# Side-chain changes in a minibinder against a DinB-like protein

## The starting design

The starting design was a helical, 63-residue minibinder directed at a DinB-like domain-containing protein from Oscillospiraceae.

Target sequence: MNKIAIELGKIIEIYKNDFSGLDEQITSLRISQDKWTLKEIVGHLIDSASNNHQRFIRFQLSEVLEFPDYKNSEWLRVQKHQNMKFSELLLLFYYYNKLIINILLNLDEKCLENRWNINWDEDSQYITFESLLNHYVNHMKSHLTHFRERLSELEYLHVDT

Starting binder sequence: MTISEKLSEFRRAVKERLGIDLGDQGLPPDIRAALARYDPADLVRFIAENPEIRRELRLWASI

This is the structural model for those sequences.
């Protein structure tokens, strides 16, 4: 468990250190209708933290978790992260994950085998708390690449205009 | 069809057929590799018929 918490800590430090100085204007730019802005990528990570904070707590309170999924596009539409400052989004993402890291560092490892009933279809299926923790870290790593690629695209287009 | 066009079509199809909202996210590596070789519609049908793969994709979308 300490390994996952340490890895998560390294990732959120990268986000904060590398992106806190970005010009606000570039963080609001949309390359195309079907692409998220930099604010929306971080906003999605906040929504992920919000859902997983609850999942991680509830996994420790019951052997079987019942918890809904969420839909990214609906949450972005309702949250309207574009109306916030990027600095505020980045700090919220950072400190929400500091709270999550505290949960990970103090969890009872017997809970790692507890199951989430992800019966979102007719088929019954479980994932374990341990599996969810690994998915959470890997998802955040994937979005770091996503953010860097989007930033590079925006810097290229911004310089050429 | 470019990979970017395949990604857009794949995301649309999984949302419509499977109710999986990927948003602008990337794909799990195995699915991305499969998308390079197969039409999006064929891959979505394969995923729909394979519950384990479908559930992993849905988990990926709702992390």
């Amino acid at each position: 468990m300490n390994k996952i918490a340490i890895e998560l800590g390294k990732i959120i430090e990268i986000y904060k250190n590398d992106f806190s100085g970005l010009d606000e204007q570039i963080t609001s730019l949309r390359i195309s209708q079907d692409k998220w802005t930099l604010k929306e990528i971080v906003g999605h990570l906040i929504d992920s933290a919000s859902n997983n904070h609850q999942r991680f707590i509830r996994f420790q309170l019951s052997e079987v978790l019942e918890f809904p999924d969420y839909k990214n596009s609906e949450w972005l539409r309702v949250q309207k992260h574009q109306n916030m400052k990027f600095s505020e989004l980045l700090l919220l993402f950072y400190y929400y994950n500091k709270l999550i890291i505290n949960i990970l560092l103090n969890l009872d490892e017997k809970c790692l085998e507890n199951r989430w009933n992800i019966n979102w279809d007719e088929d019954s299926q479980y994932i374990t708390f341990e599996s969810l923790l690994n998915h959470y870290v890997n998802h955040m790593k994937s979005h770091l690449t996503h953010f860097r690629e989007r930033l590079s695209e925006l810097e290229y287009l911004h310089v050429d205009t | 069809m470019t990979i970017s066009e395949k990604l857009s079509e794949f995301r649309r199809a999984v949302k419509e057929r499977l109710g999986i909202d990927l948003g602008d996210q990337g794909l799990p590596p195995d699915i991305r590799a499969a998308l390079a070789r197969y039409d999006p519609a064929d891959l979505v049908r394969f995923i729909a018929e394979n519950p384990e793969i479908r559930r992993e994709l849905r988990l990926w979308a709702s992390i």

The binder's fourth helix lay along the target's 118–127 loop and the helix bearing His135 and His139, with the terminal binder residue, Ile63, against those histidines. A binder loop containing Asp21, Asp24 and Gln25 reached target Trp36, His44, Asn72 and nearby residues.

All structures and effects on binding described here were computed, not measured. Each step mutated the best design so far, the incumbent, and was compared with it. Mutations were carried forward only where stated.

## The C-terminal helix and adjoining contacts

Step 1 introduced W60S/S62W. Binder Trp60 had rested against target Ser142, while Ser62 touched target Asp69 and hydrogen-bonded through its backbone to target Arg55. The modelled interface deteriorated. The new tryptophan reached target Leu65, Trp120 and Leu132, but the new serine only grazed target His139. Bulk gained at one position may not have repaid bulk lost at the other.

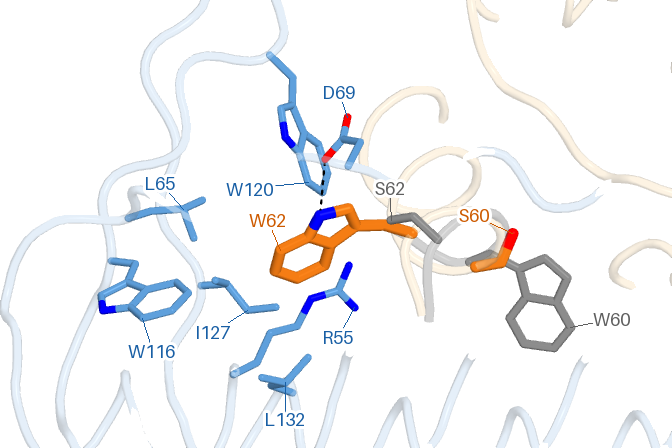
S62W and W60S, with old side chains in gray, new ones in orange and target residues, including Arg55, Asp69 and Trp120, in blue. Throughout, dashed lines are the polar contacts of just the one model drawn; the text follows the consensus of the predictions, so the two can differ.

In step 2, R54A/I63T replaced an arginine paired with target Asp121 and Asp123, and an isoleucine lying against target His135, Tyr136 and His139. Predicted binding was essentially unchanged. Alanine lost the salt bridges, suggesting they were dispensable, while threonine, branched like isoleucine, kept the same packing partners.

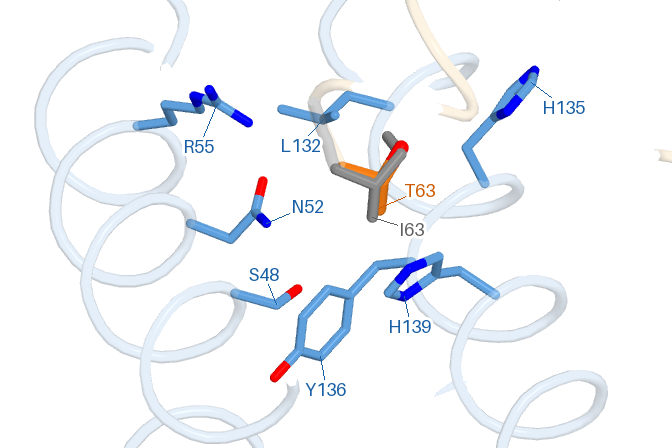
I63T beside target His135, Tyr136 and His139.

Step 3 combined D21S/D24Y/I63A. Besides Ile63, it replaced binder Asp21, hydrogen-bonded to target Asn72 and Ser73, and Asp24, which engaged target Lys35, Trp36, His146 and Arg150. The result was a far poorer predicted binder. Serine made no lasting contact, tyrosine lay against target Asp34 and Trp36, and alanine no longer packed against target His135 or Tyr136. Binder Gln25 also lost hydrogen bonds to target His139 and His143, so several losses may have contributed.

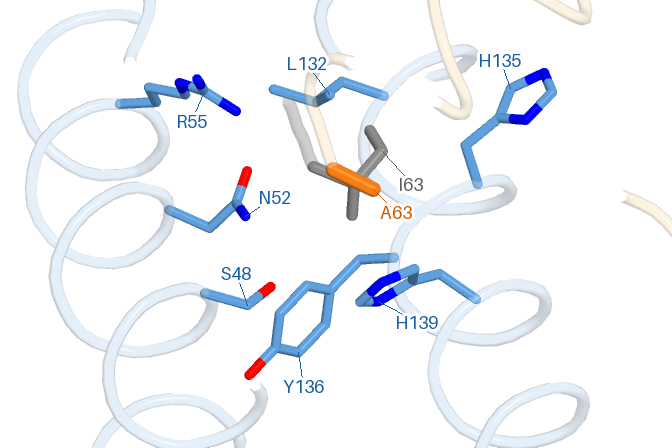
I63A near target His135, Tyr136 and His139.

S62Q/I63L, in step 4, changed the serine beside target Asp69 and the isoleucine against the histidines. The modelled interface improved, and this design became the incumbent. Glutamine reached target Trp120 and hydrogen-bonded to target Arg55 and the Tyr70 backbone. Leucine stayed against target His135 and His139, and its backbone bonded to target Ser48, Asn52 and Tyr70. Longer polar reach or a better aliphatic fit could explain the gain.

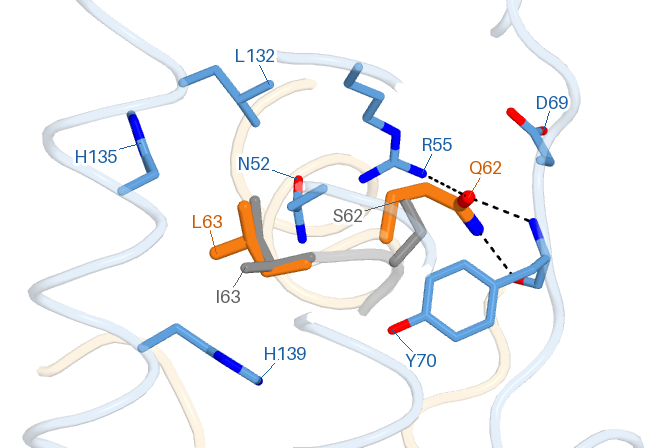
I63L and S62Q among target Asn52, Arg55, Tyr70, His135 and His139.

Step 5 tested R55Q/R58I/Q62H. Binder Arg55 had touched target Ile118, Trp120, Gln125 and Ile127; Arg58 and Gln62 also met target Trp120. The variant was a poorer predicted binder. Isoleucine retained that tryptophan contact, but glutamine left both target isoleucines. Histidine bonded to target Asp69 while giving up Tyr70 and Trp120. Thinner packing along the helix was a possible cause.

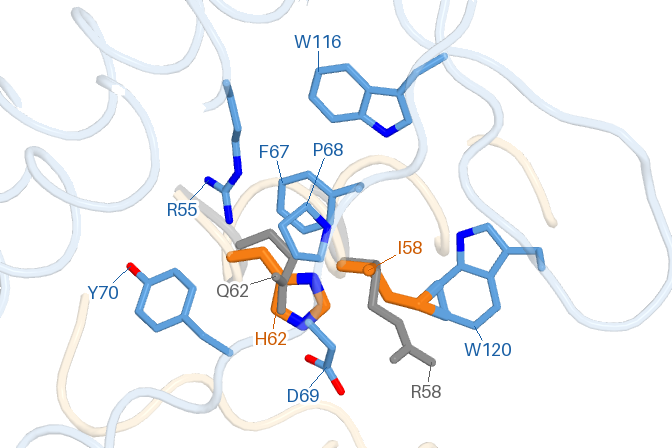
Q62H and R58I near target Asp69, Tyr70 and Trp120.

## The binder loop and the helix face

Step 6 made G26A/L59V. Binder Gly26 had only brushed target Ser142, and Leu59 sat against target Trp120, Ile127 and His135. The modelled interface improved, and both mutations were kept. Alanine now contacted target Ser142, His143 and His146, while valine preserved leucine's partners. The added methyl group plausibly filled a small gap, although new salt bridges from binder Arg32 to target Glu149 and binder Arg58 to target Asp121 may also have helped.

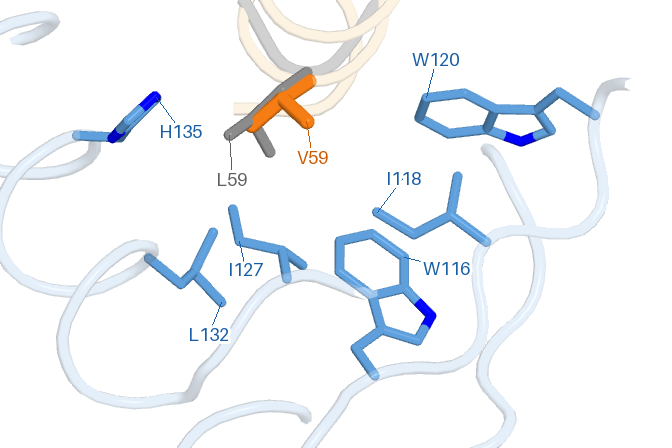
L59V beside target Trp120, Ile127 and His135.

In step 7, S8H/R55Q altered a serine hydrogen-bonded to target Asp34 and an arginine now resting only on target Gln125. The modelled interface held steady. Both replacements reproduced those contacts, suggesting that binder position 55 did not need its charge.

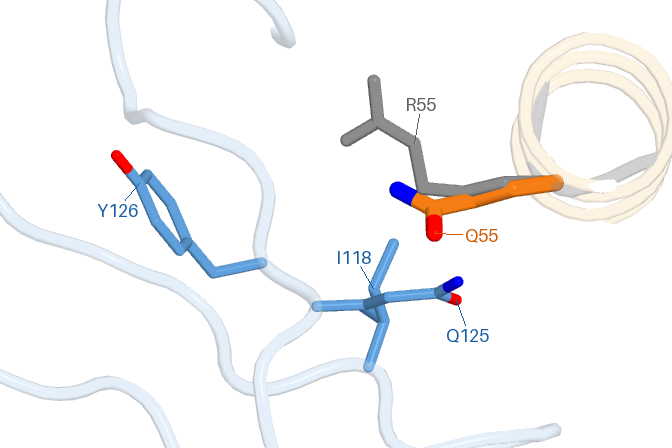
R55Q near target Ile118, Gln125 and Tyr126.

Step 8 applied A26F/R54N/A61Y to the alanine against target Ser142, His143 and His146, an arginine paired with target Asp121, and an alanine skimming target Tyr70 and Asn72. The modelled interface deteriorated sharply. Phenylalanine exchanged target His143 for Thr145, asparagine lost the salt bridge, and the tyrosine backbone bonded to target Asn72. Because binder Arg54 had seemed dispensable in step 2, the added aromatic bulk was the likelier cause.

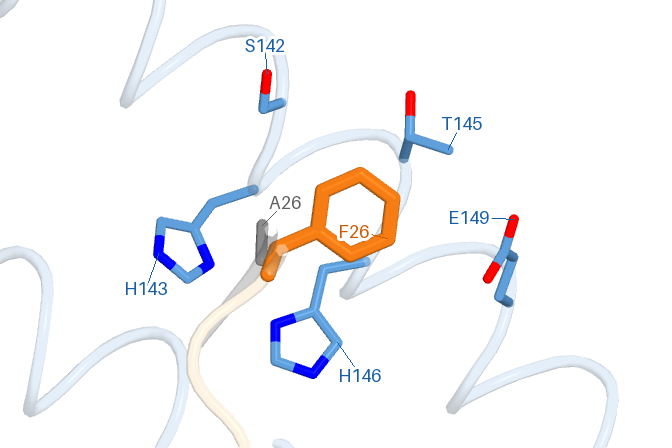
A26F beside target Ser142, His143, Thr145 and His146.

E56G/A61K followed in step 9. Binder Glu56 had hydrogen-bonded to target His135, and Ala61 was marginal to the interface. Predicted binding stayed about level. Glycine lost the bond and lysine hardly reached target Asn72, implying that neither original side chain contributed much.

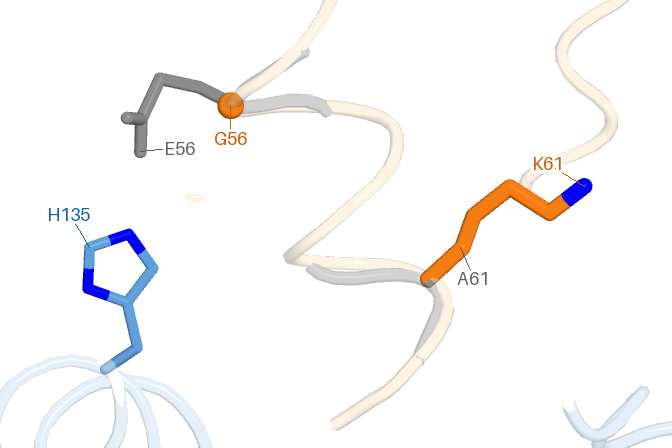
A61K and E56G, shown with target His135.

Step 10 comprised S4D/A36L/Q62S. Binder Ser4 had grazed target Lys35, Ala36 had no persistent partner, and Gln62 touched target Asp69, Tyr70, Trp116 and Trp120. The design was neither a better nor a poorer predicted binder. Aspartate formed a salt bridge with target Lys35, leucine stayed out of contact, and serine bonded only to target Arg55. Either the salt bridge offset the lost packing, or glutamine was not essential.

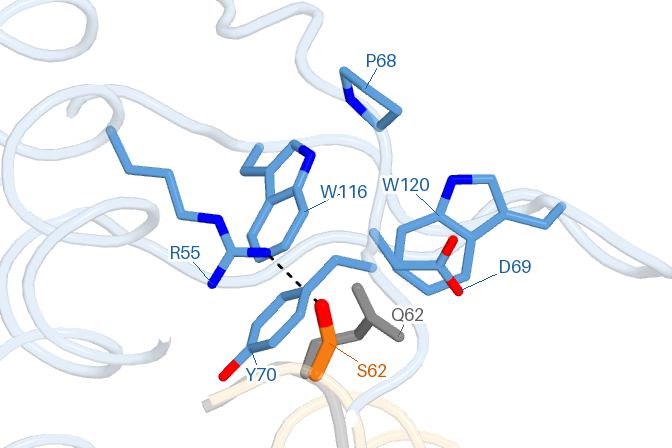
Q62S near target Arg55, Asp69, Tyr70 and Trp120.

## Around the target's histidine-rich helix

Step 11 introduced R58Y/L63F. Binder Arg58 had contacted target Trp120 and Asp121, and Leu63 lay against target His135 and His139. The modelled interface deteriorated. Tyrosine traded the salt bridge for a hydrogen bond to target Asp69. Phenylalanine touched more of the target, including Leu132 and Tyr136, but lost the backbone bond to target Asn52. Binder Val59 and Gln62 also left target Trp120, suggesting that the rings disturbed the helix's seating.

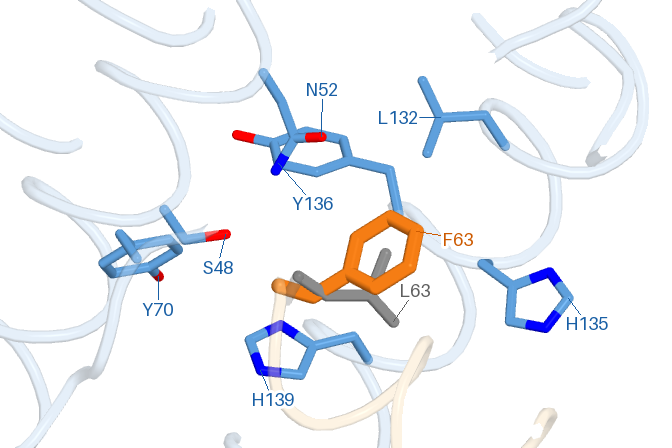
L63F among target Asn52, Leu132, His135, Tyr136 and His139.

In step 12, R32K/L63K replaced the arginine paired with target Glu149 and the same terminal leucine. This gave a much poorer predicted binder. Binder Lys32 preserved the salt bridge, whereas Lys63 lost the backbone bonds to target Ser48 and Asn52. Placing a charge against target Leu132 and the histidines was probably costly.

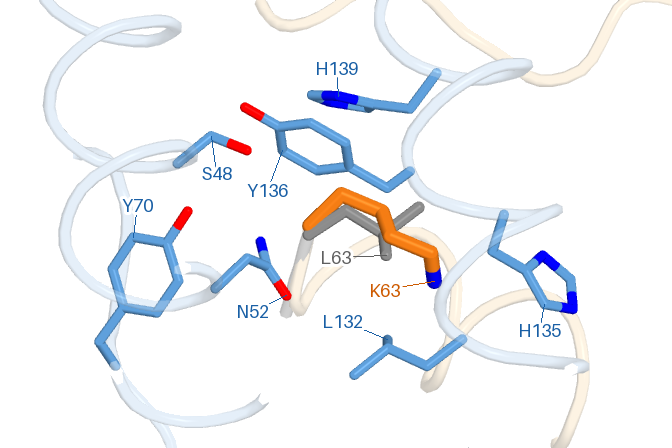
L63K near target Ser48, Asn52, Leu132, His135 and His139.

Step 13 paired A26Q/R55M, changing the alanine against target Ser142, His143 and His146 and the arginine on target Gln125. The modelled interface deteriorated. Methionine added contacts with target Ile118 and Tyr126. Glutamine left target Ser142 and His143 and bonded to Glu149, which lost its salt bridge to binder Arg32. The longer side chain apparently did not fit where alanine had.

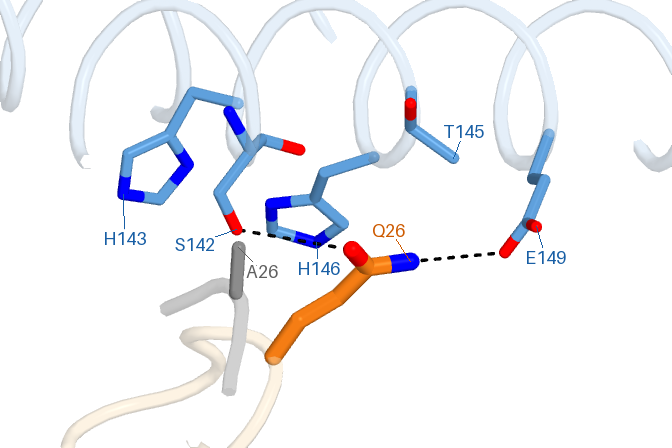
A26Q beside target Ser142, His143, His146 and Glu149.

L22Y/R32H/L63Y made up step 14. Binder Leu22 had lightly touched target Trp36 and Asn72, while Arg32 and Leu63 sat as before step 12. The variant was a far poorer predicted binder. Binder Tyr22 remained peripheral and His32 lost the salt bridge. Binder Tyr63 hydrogen-bonded to target His135 but lost its backbone bond to target Tyr70, again suggesting that a large terminal residue displaced the backbone.

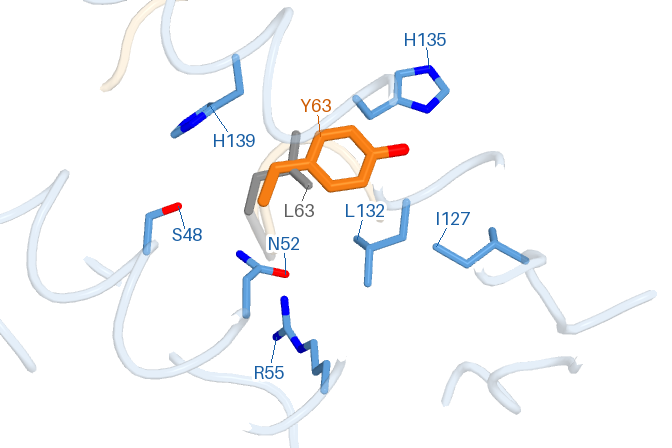
L63Y among target Ser48, Asn52, Leu132, His135 and His139.

## Binder positions 22 to 26

Step 15 tested L22I/Q25Y. Binder Leu22 was peripheral, whereas Gln25 lay against target Trp36 and His44 and hydrogen-bonded to target His139. The modelled interface deteriorated greatly. Isoleucine still only brushed target Asn72, but tyrosine abandoned glutamine's partners for target His146. The site seemed to require a slimmer polar side chain.

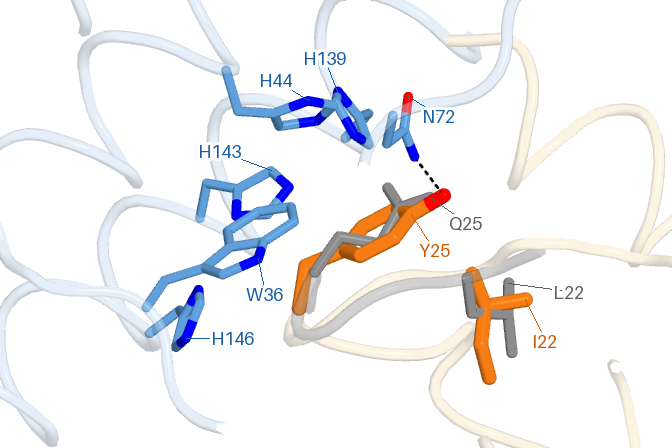
Q25Y and L22I near target Trp36, His44, His139 and His146.

Step 16, Q25P/A26Q, changed that glutamine together with the alanine against target Ser142, His143 and His146. Predicted binding again fell steeply. Proline made no lasting contact, and the new glutamine missed target His143. The loss exceeded that in step 13, which also included A26Q, consistent with an anchoring role for binder Gln25.

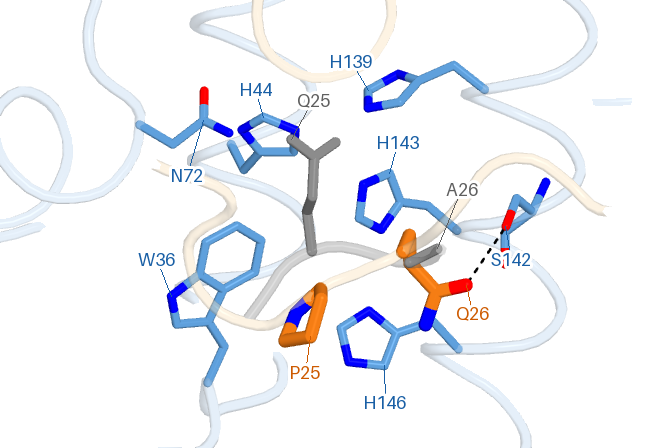
A26Q and Q25P near target Trp36, His44, His139 and His143.

In step 17, A26R/A61P replaced the same loop alanine and the alanine skimming target Tyr70 and Asn72. A much poorer predicted binder resulted. The new arginine left target Ser142 and His143 and took over the Glu149 salt bridge from binder Arg32. Proline made only glancing contacts. Excess size in the loop, proline strain in the helix, or both could have been responsible.

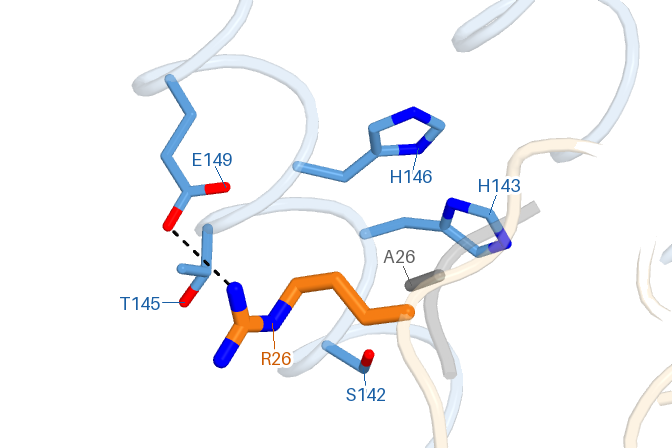
A26R beside target Ser142, His143, His146 and Glu149.

## The edges of the interface

Step 18 made D24Q/R55L. Binder Asp24 had engaged target Lys35, Trp36, His146 and Arg150, and binder Arg55 rested on target Gln125. The design was a better predicted binder and became the incumbent. Glutamine lay against target Asp34 and Trp36 without the old polar bonds, and leucine stayed on target Gln125. Binder Arg58 switched its salt bridge from target Asp121 to Asp69. Removing a negative charge near target Asp34 may have helped, but the contacts did not clearly explain the gain.

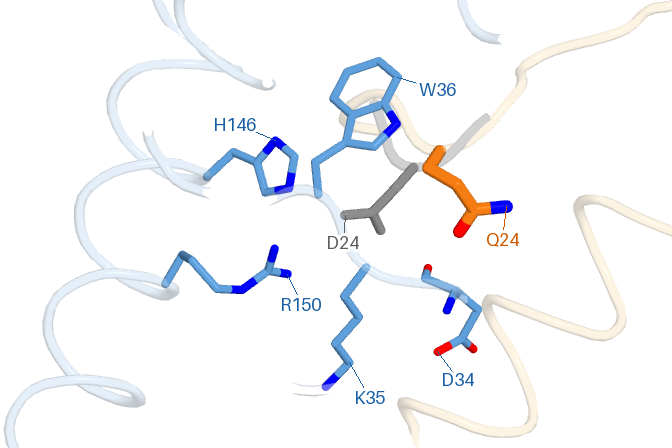
D24Q near target Asp34, Lys35, Trp36 and Arg150.

Step 19 combined L7R/P29A/E56D. Binder Leu7 had no persistent partner, Pro29 grazed target Ser142, and Glu56 now only brushed target His135. The modelled interface improved, and the mutations were retained. Arginine formed a salt bridge with target Glu149, aspartate lay against and hydrogen-bonded to target His135, and alanine remained marginal. Either new interaction could have contributed.

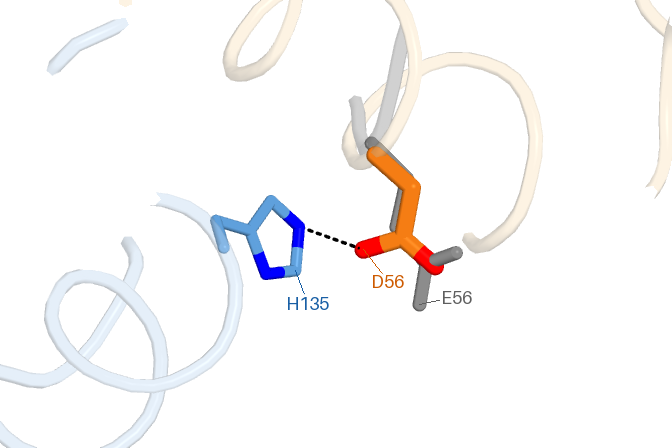
E56D beside target His135.

## What the target favored

The design from step 19 was the best overall. It carried L7R/D24Q/G26A/P29A/R55L/E56D/L59V/S62Q/I63L and was a far better predicted binder than the start, with a confidently modelled interface.

Final binder sequence: MTISEKRSEFRRAVKERLGIDLGQQALPADIRAALARYDPADLVRFIAENPEIRLDLRVWAQL

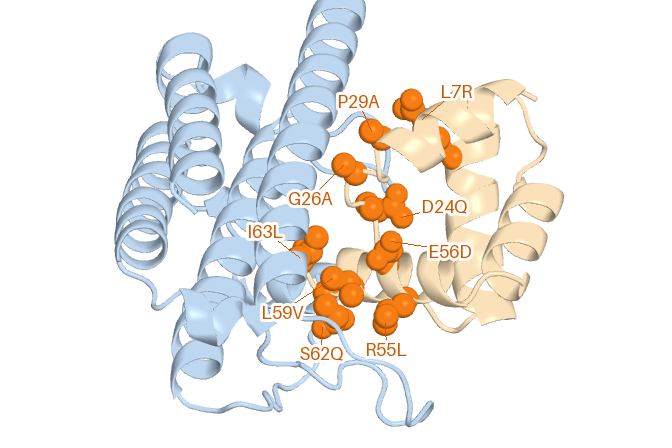
The final complex, with the target in pale blue, the binder in pale orange and side chains that differ from the start as orange spheres.

Because mutations came in groups, individual preferences remained inferences. The predictions favored two main points of attachment. In the binder loop, Gln25 reached target Trp36, His44 and His139, while a small alanine at position 26 fitted against target Ser142, His143 and His146. At the binder's C-terminus, a medium-sized, uncharged residue, with leucine in the best design, sat against target His135 and His139, its backbone bonded to target Ser48, Asn52 and Tyr70.

Around these, the predictions favored aliphatic side chains at binder positions 55 and 59 against the target's 118–127 loop, retention of Trp60 and Arg58, and glutamine or serine at position 62. At the edges, the best design placed glutamine at position 24, arginine at position 7 facing target Glu149, and aspartate at position 56 facing target His135.

The predictions argued against replacing binder Gln25, enlarging position 26 beyond alanine, putting a ring at position 62, or ending the chain with an aromatic residue or lysine. Such side chains often found new partners, but generally in designs that lost contacts the smaller or original residues had held.